Interviewer: A glutamate on one of the target's strands offers both its backbone and its side chain to the nanobody's CDR2 loop. What are the two proteins?

Designer: The target is a MoaD/ThiS family protein from a Gammaproteobacteria bacterium, and the binder is a nanobody of 121 residues. Every structure here is a model, and every gain, loss or tie is calculated, not measured.

Interviewer: The target sequence is: MAVVILQSDFARRHTGGQTTLEVNASDYGSLLAVLDRRYPGLAVSLGVGMAVAIDGEIFPTPLLQAVGPDSEVHFLPVIGGG

The starting nanobody is: QVQLVESGGGLVQPGGSLRLSCAASGISFIIIAMGWYRQAPGKQRELVARSLATGRTKYADSVKGRFTISRDNDKSTVYLQMNSLKPEDTAVYYCNILLYSEAYGPLGHSWGQGTQVTVSS

The two are predicted to dock like this:
Amino acid sequence: MAVVILQSDFARRHTGGQTTLEVNASDYGSLLAVLDRRYPGLAVSLGVGMAVAIDGEIFPTPLLQAVGPDSEVHFLPVIGGG
Amino acid sequence: QVQLVESGGGLVQPGGSLRLSCAASGISFIIIAMGWYRQAPGKQRELVARSLATGRTKYADSVKGRFTISRDNDKSTVYLQMNSLKPEDTAVYYCNILLYSEAYGPLGHSWGQGTQVTVSS
């Protein structure tokens, strides 16, 4: 299972405080779909204002990036301009 | 901001072993990943091994089974145990970390100065 890591404040608002989620998915798009089924609306919240790191690398457009059973996906809030 | 201090490189015969260390210091940030890259003369810098926040690891195919990455989160230190060294492993080895700040957002990759590893008879 891939692991998804969320920041604490985001998790409190959106996943009942769970900062680490295990997900069975083969790419980023499928990973979002799985998360949205568990927490309706989560995919929208994760699609705005976030940098995505997959296995220690930031992807600006991660939609088709492969995700494996050993993958670690971080959603990292981007601090906006002012 | 963050300083990376690498050590453990040197000259070794084929079949030998070396252990590289990289200590991160400076200020408190969230470390998303720590790892090692290498660059041989005339070649592109390539990923060797990476340790992720949960302890998950990634390795280049050319080093699987011979190199082991580990990290000590309490000391913000990552290690690379290199066994069964080959002349093809000769390169400058760079420590790398991916940082995030709750105050500033993603900070990107930070790099060490590099440590030379030479495998020669």

How do they meet?

Designer: Numbering runs sequentially along each chain, with no antibody scheme. That glutamate is target E72. CDR2 lies against it and target D55, binder I32 in CDR1 rests on target H74 and L76, and CDR3 reaches target Q7, I58 and the stretch around P77. Each trial mutates the current lead, initially the starting nanobody, and is compared with it.

Interviewer: The first trial is Y100W in CDR3. The tyrosine lies against target Q7, L76 and P77 and hydrogen-bonds to the P77 backbone. How does tryptophan do?

Designer: Computed binding goes down, so it is dropped. Tryptophan keeps the same contacts, which leaves the loss unexplained, though the larger ring may fit less comfortably.

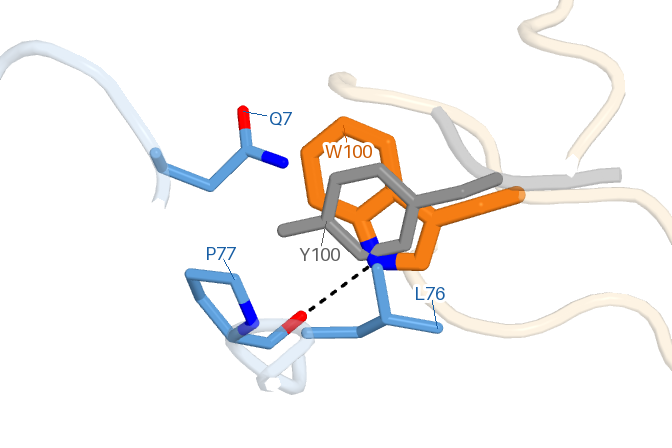
Y100W beside target Q7, L76 and P77, with the old side chain gray, the new one orange and target residues blue. Each close-up shows one of several predicted models, with close polar atoms joined by dashes; the discussion ignores those that don't recur across predictions.

Interviewer: What about K58L in CDR2, where the lysine forms a salt bridge with target D55?

Designer: Predicted binding is essentially unchanged, and lysine stays. Leucine only grazes D55, while binder R56 gains a hydrogen bond to the backbone of target S71. The salt bridge seems dispensable.

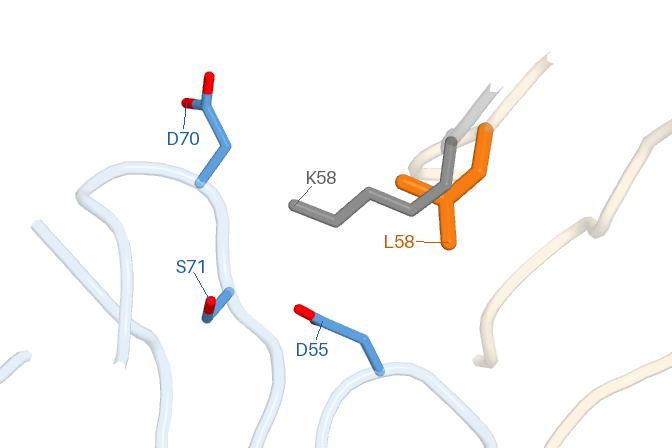
K58L with target D55, D70 and S71.

Interviewer: R50Y and L52Y come together in CDR2. The arginine hydrogen-bonds to the backbone of target D55 and leans on G56, while the leucine sits against target D55 and E72.

Designer: The pair is strongly disfavored by the calculation and discarded. No reliable binding arrangement emerges. The rings may crowd this patch, but this trial cannot separate their effects.

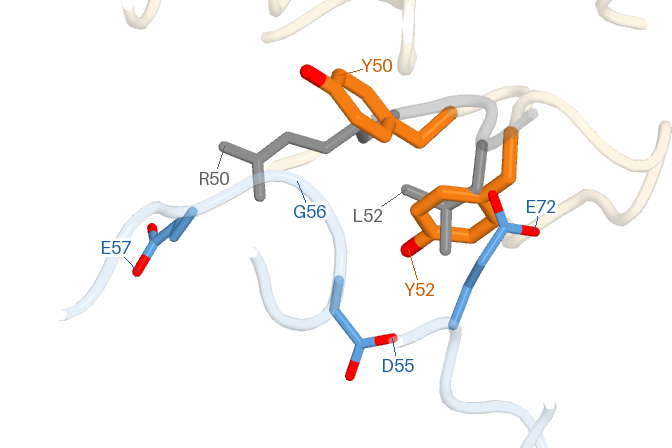
R50Y and L52Y with target D55, G56, E57 and E72.

Interviewer: And H109N in CDR3? The histidine just brushes target G56.

Designer: The variant is predicted to bind more weakly, so histidine remains. Asparagine has no consistent contact with the target. So faint a lost contact explains little; the histidine might help shape the loop.

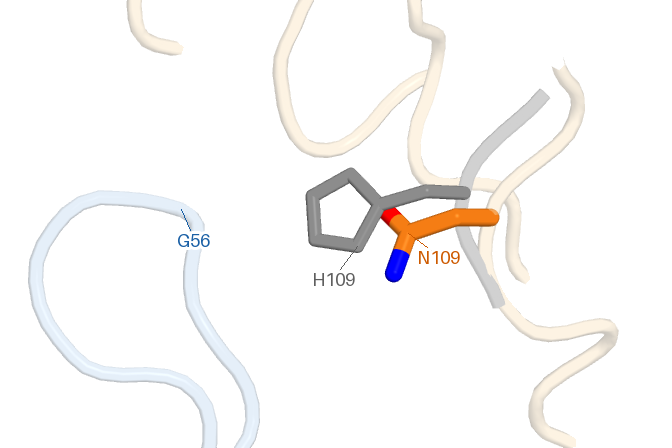
H109N near target G56.

Interviewer: In CDR1, I30Q replaces an isoleucine that skims target Q7. What happens?

Designer: Computed binding goes up, and this becomes the current lead. Glutamine also only skims Q7, and binder R56 picks up the bond to the target's S71 backbone. A polar side chain may suit this polar neighbor, but the contacts give no clear reason.

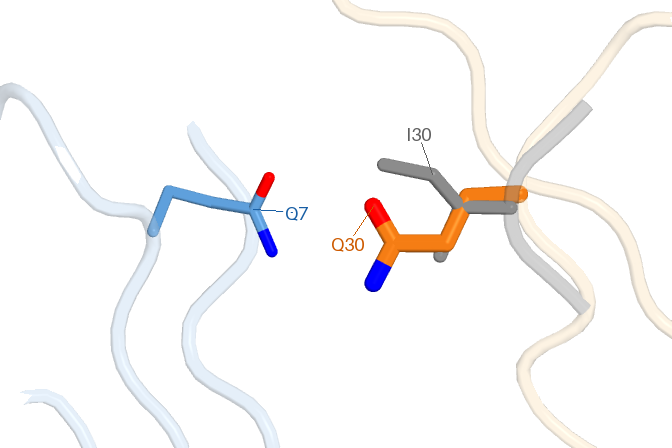
I30Q near target Q7.

Interviewer: Next are Q30R and Y100L. That glutamine is beside target Q7, and the tyrosine covers target Q7, L76 and P77.

Designer: Computed binding falls sharply, and neither is kept. Arginine makes glancing contact with target I5. Leucine holds only L76, losing Q7, P77 and the backbone hydrogen bond, although binder P106 now meets L76 too. I suspect the missing tyrosine, but the arginine may contribute.

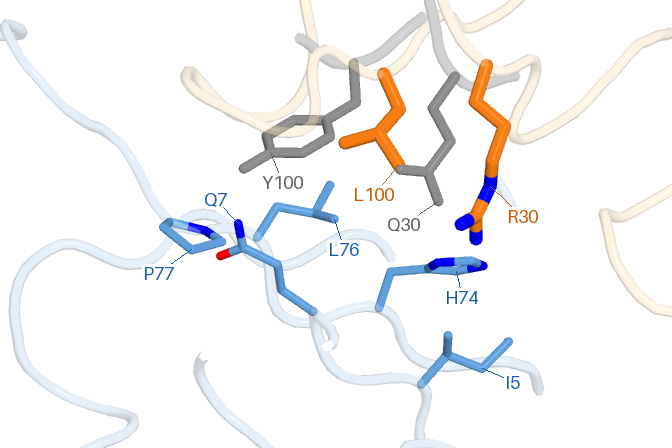
Q30R and Y100L with target I5, Q7, H74, L76 and P77.

Interviewer: What of L52K with Y100K? These replace the leucine against target D55 and E72 and the same tyrosine over P77.

Designer: They are heavily disfavored by the calculation and set aside. The model finds no convincing placement for the binder. Lysine might seem a match for those acids, but flexible charged chains probably substitute poorly for the packing at one or both positions.

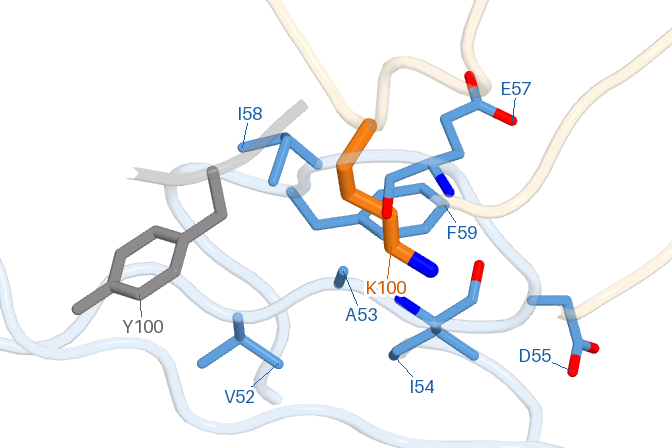
Y100K, with the variant laid onto the earlier design's pose, shown with target residues including D55, E57, I58 and F59.

Interviewer: Q30I restores the isoleucine beside target Q7, and L99P changes a CDR3 leucine with no lasting target contact. What is the result?

Designer: The calculation gives about a tie, so the current lead stands. Neither new residue holds a contact, while binder R50 now touches target E57. Either the proline offsets losing glutamine, or the glutamine's advantage is not robust.

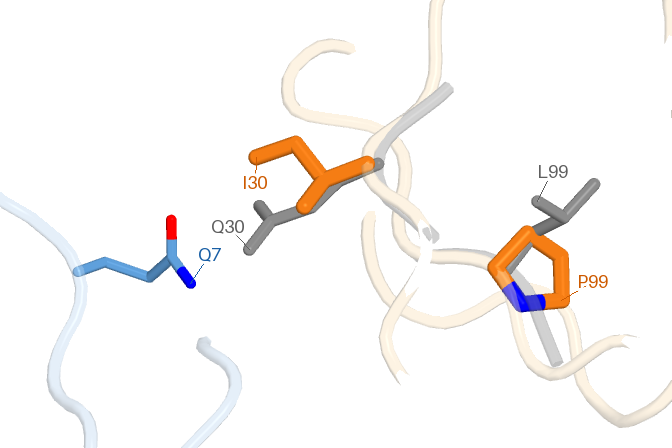
Q30I and L99P with target Q7.

Interviewer: Now L52Y comes alone, replacing the leucine that spans target D55 and E72.

Designer: It is predicted to bind far more weakly, and leucine stays. Tyrosine keeps E72 but leaves D55, against which binder R50 now rests. The space seems to suit a compact hydrophobic side chain. This mutation could by itself account for much of the earlier loss alongside R50Y.

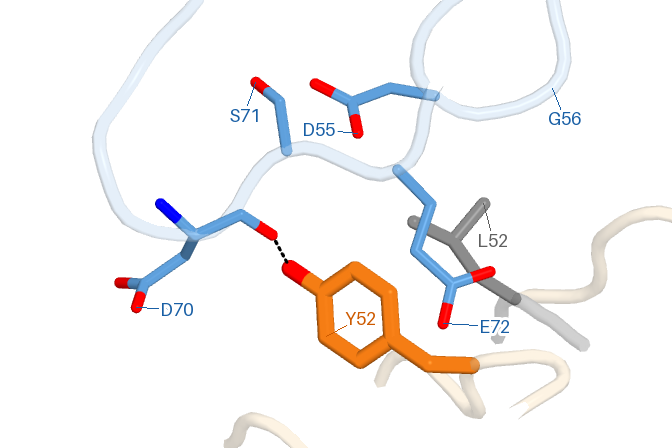
L52Y with target D55, G56, D70, S71 and E72.

Interviewer: A53S and R56T are both in CDR2. The alanine's backbone hydrogen-bonds to target E72. The arginine lies on target V3 and D70 and bonds to the backbones of M1, D70 and S71.

Designer: Down goes computed binding, and both are dropped. Serine keeps the backbone bond and adds hydrogen bonds to E72 and H74, but threonine scarcely reaches D70. Losing the arginine's reach plausibly outweighs whatever serine adds.

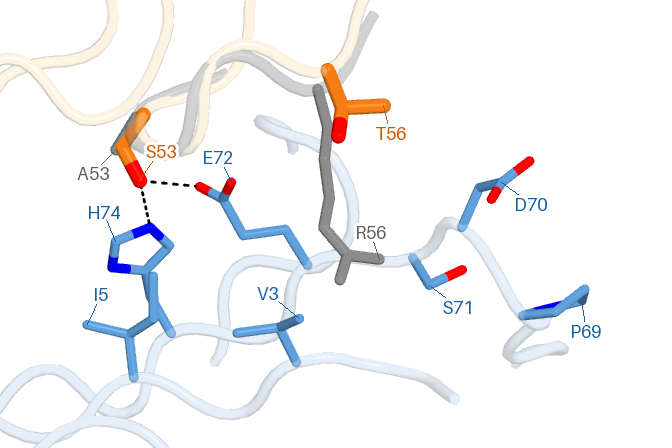
A53S and R56T with target V3, D70, S71, E72 and H74.

Interviewer: Another trial pairs A53K, at that alanine bonded to target E72, with A103S in CDR3, where alanine lightly touches target I79.

Designer: The calculation favors it, and both mutations enter the current lead. Lysine keeps the backbone bond and lays its long chain against target H74. Serine remains marginal at I79, and binder R56 loses its bond to target S71. The added packing is the likelier cause, though this trial does not isolate it.

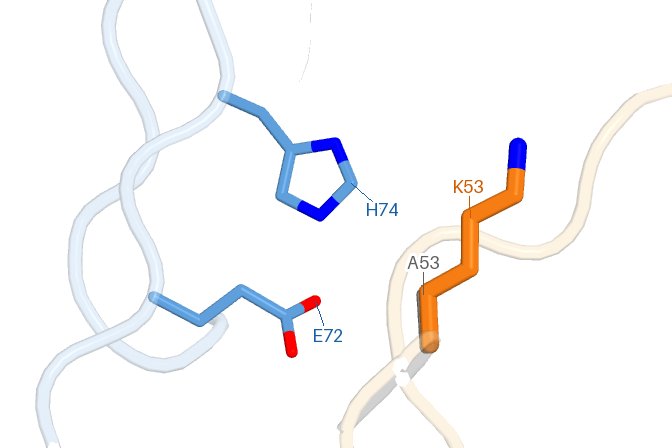
A53K with target E72 and H74.

Interviewer: How about R56H with Y100F? The arginine contacts target V3 and D70, and the tyrosine has its contacts with target Q7, L76 and P77.

Designer: There is a large drop in computed binding, so neither survives. Histidine keeps the bond to the D70 backbone but loses the packing on V3 and D70. Phenylalanine still covers L76 and P77, but loses Q7 and, lacking a hydroxyl, the hydrogen bond. Either loss could matter.

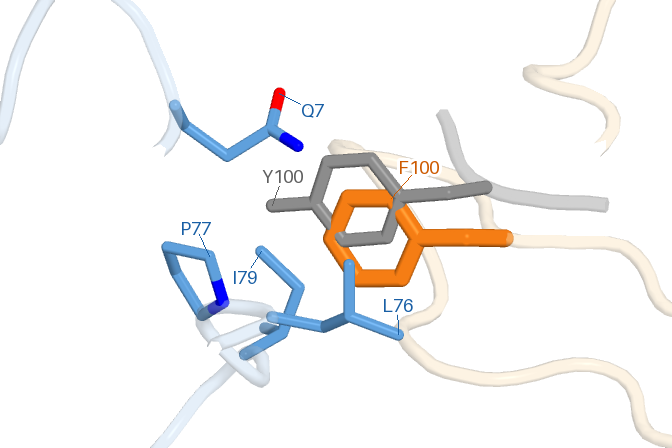
Y100F with target Q7, L76, P77 and I79.

Interviewer: R50L and K53Y replace the arginine at target D55 and G56 and the lysine at target E72 and H74. What does the model say?

Designer: It predicts much weaker binding, and the current lead holds. Tyrosine keeps the E72 bond and meets target I5 as well as H74. Leucine, however, cannot donate the arginine's hydrogen bond and hardly reaches D55. That loss may dominate, or the ring may itself fit poorly.

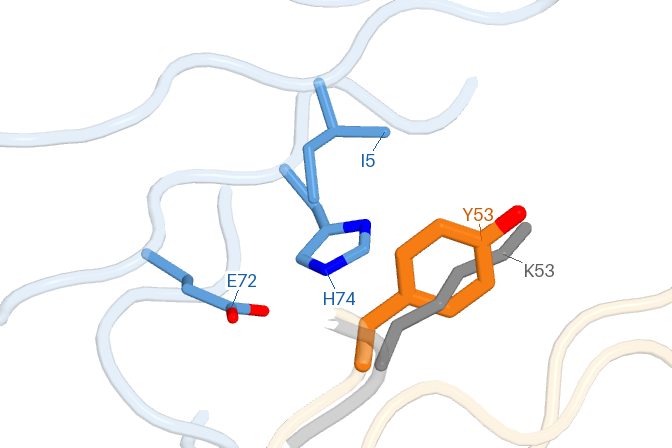
K53Y with target I5, E72 and H74.

Interviewer: Then come I32T and T54Y. The isoleucine rests on target H74 and L76, while the CDR2 threonine bonds to target E72 through both backbone and side chain.

Designer: This pair is strongly disfavored by the calculation and left behind. Threonine at 32 turns to target G56, bonding to its backbone. Tyrosine spreads over target I5, E72 and H74 but keeps only the backbone bond. Elsewhere, binder R50 gains a salt bridge with target E57, while binder Q30 loses a hydrogen bond that it makes to target Q7 in the current lead. The new contacts apparently cannot replace the original fit.

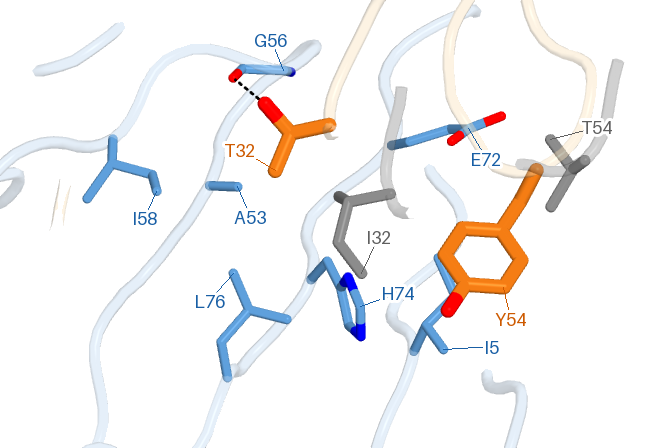
I32T and T54Y with target I5, G56, E72, H74 and L76.

Interviewer: What about R50Y with Y100L, changing the residues that bond to the backbones of target D55 and P77?

Designer: Computed binding drops steeply, with no trustworthy model of the complex, so both are rejected. Disturbing the CDR2 and CDR3 contacts together may leave too little to hold the binder in place.

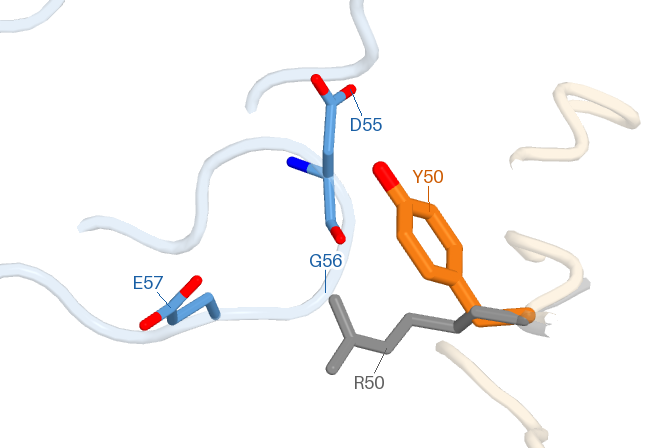
R50Y, with the variant laid onto the earlier design's pose, near target D55, G56 and E57.

Interviewer: G105R and P106V are neighbors in CDR3. The glycine brushes target P77 and I79, and the proline sits on target V78.

Designer: This variant is predicted to bind more tightly and becomes the current lead. Arginine lies along P77, V78 and I79, and its backbone hydrogen-bonds to that of I79. Valine makes no persistent contact. Binder E102 now meets target Q7 and bonds to the backbones of S8 and D9, while binder R56 loses its packing on target D70. Exchanging glycine and proline probably reshapes the loop, so the credit belongs to the pair.

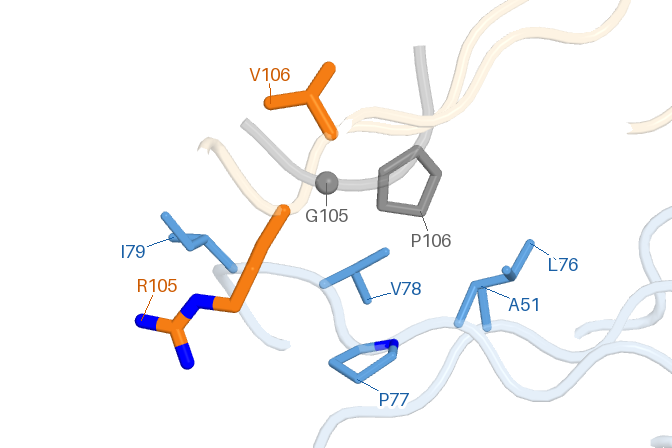
G105R and P106V with target A51, L76, P77, V78 and I79.

Interviewer: R50Q and K53G shorten the arginine at target D55 and G56 and remove the lysine side chain from target H74. How do they fare?

Designer: They lower computed binding and are not carried forward. Glutamine only grazes D55 and G56, and glycine keeps the E72 backbone bond but leaves H74. Binder E102 also loses its new contacts. Both replacements seem too short to do the original jobs.

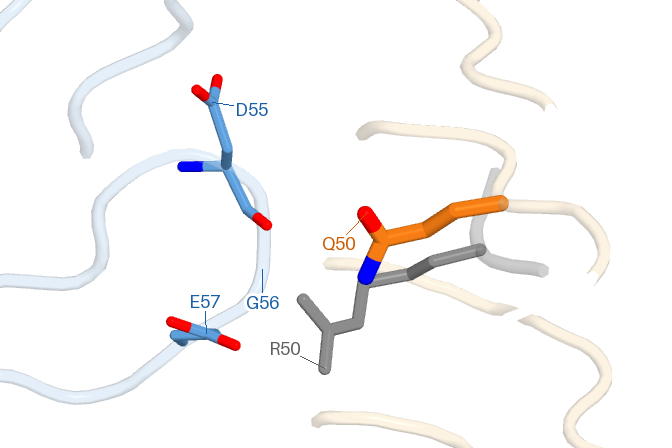
R50Q with target D55, G56 and E57.

Interviewer: S103A reverts a serine that by now has no regular target contact. Does it matter?

Designer: Computed binding stays about level, and serine is retained. Alanine makes no regular contact either. That points to A53K as the source of the earlier shared gain, although CDR3 has changed since then.

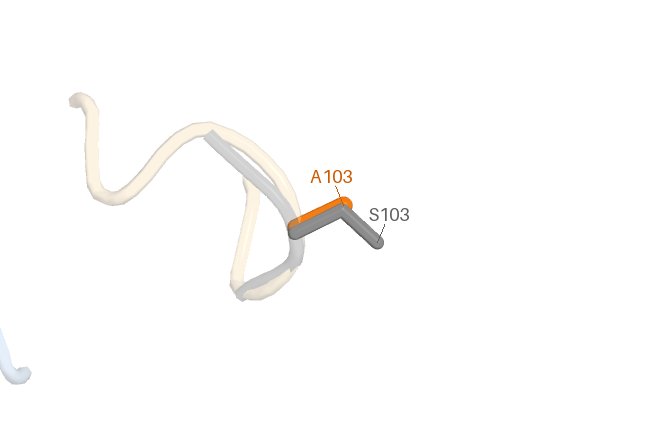
S103A, with no target residue close enough to be drawn.

Interviewer: And I32Q with K53H? The isoleucine covers target H74 and L76, and the lysine contacts target E72 and H74.

Designer: The prediction is for far weaker binding, so neither is adopted. Glutamine hydrogen-bonds to H74 and still touches L76. Histidine keeps the E72 bond and meets target I5 and H74, while binder E102 loses its bonds to target S8 and D9. A polar group may sit poorly at 32, or a ring at 53; the two are not separated.

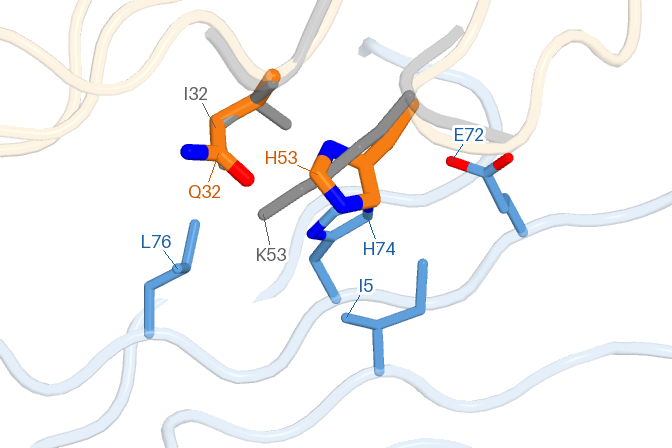
I32Q and K53H with target I5, E72, H74 and L76.

Interviewer: Which design comes out best overall?

Designer: The one carrying I30Q, A53K, A103S, G105R and P106V. It is predicted to bind far more tightly than the start, with a confidently modelled interface.

Its sequence is: QVQLVESGGGLVQPGGSLRLSCAASGISFQIIAMGWYRQAPGKQRELVARSLKTGRTKYADSVKGRFTISRDNDKSTVYLQMNSLKPEDTAVYYCNILLYSESYRVLGHSWGQGTQVTVSS

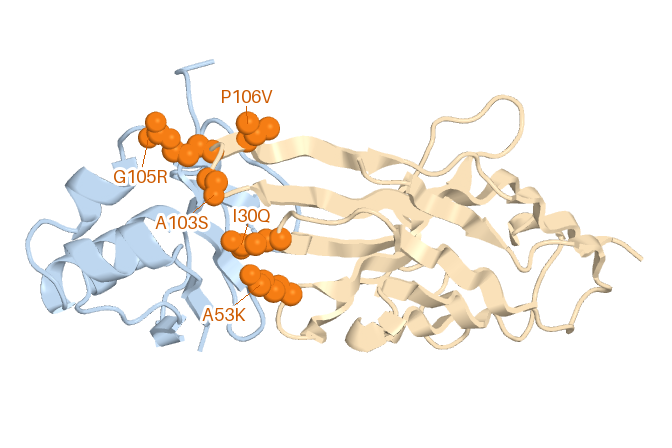
The whole final complex, with the target pale blue, the binder pale orange and side chains that differ from the start as orange spheres.

Interviewer: So what does this target want from a binder?

Designer: The predictions favor a CDR2 that holds target E72 through the backbones of binder K53 and T54 and the threonine hydroxyl. Around that, they favor compact, hydrophobic L52 between target D55 and E72, the long chain of K53 on target H74, and arginines at 50 and 56 reaching the target's D55 and D70 backbones. Target H74 and L76 appear to suit the nonpolar binder I32, and glutamine at 30 is a tentative preference beside target Q7.

In CDR3, they favor tyrosine at 100, which combines packing with a bond to the target's P77 backbone, and the R105 and V106 pair, which brings the loop along target P77 to I79. Binder E102 then reaches the target's S8 and D9 backbones, though its charge sits close to the like charge of D9. Histidine is preferred to asparagine at 109, for unclear reasons, while 58 and 103 look tolerant.

The clearest things to avoid are tyrosine at 52 and tryptophan at 100, each disfavored alone. Rings at 50, 53 or 54, polar residues at 32, and shorter replacements for R50 or R56 also look unpromising, but that evidence comes only from paired mutations.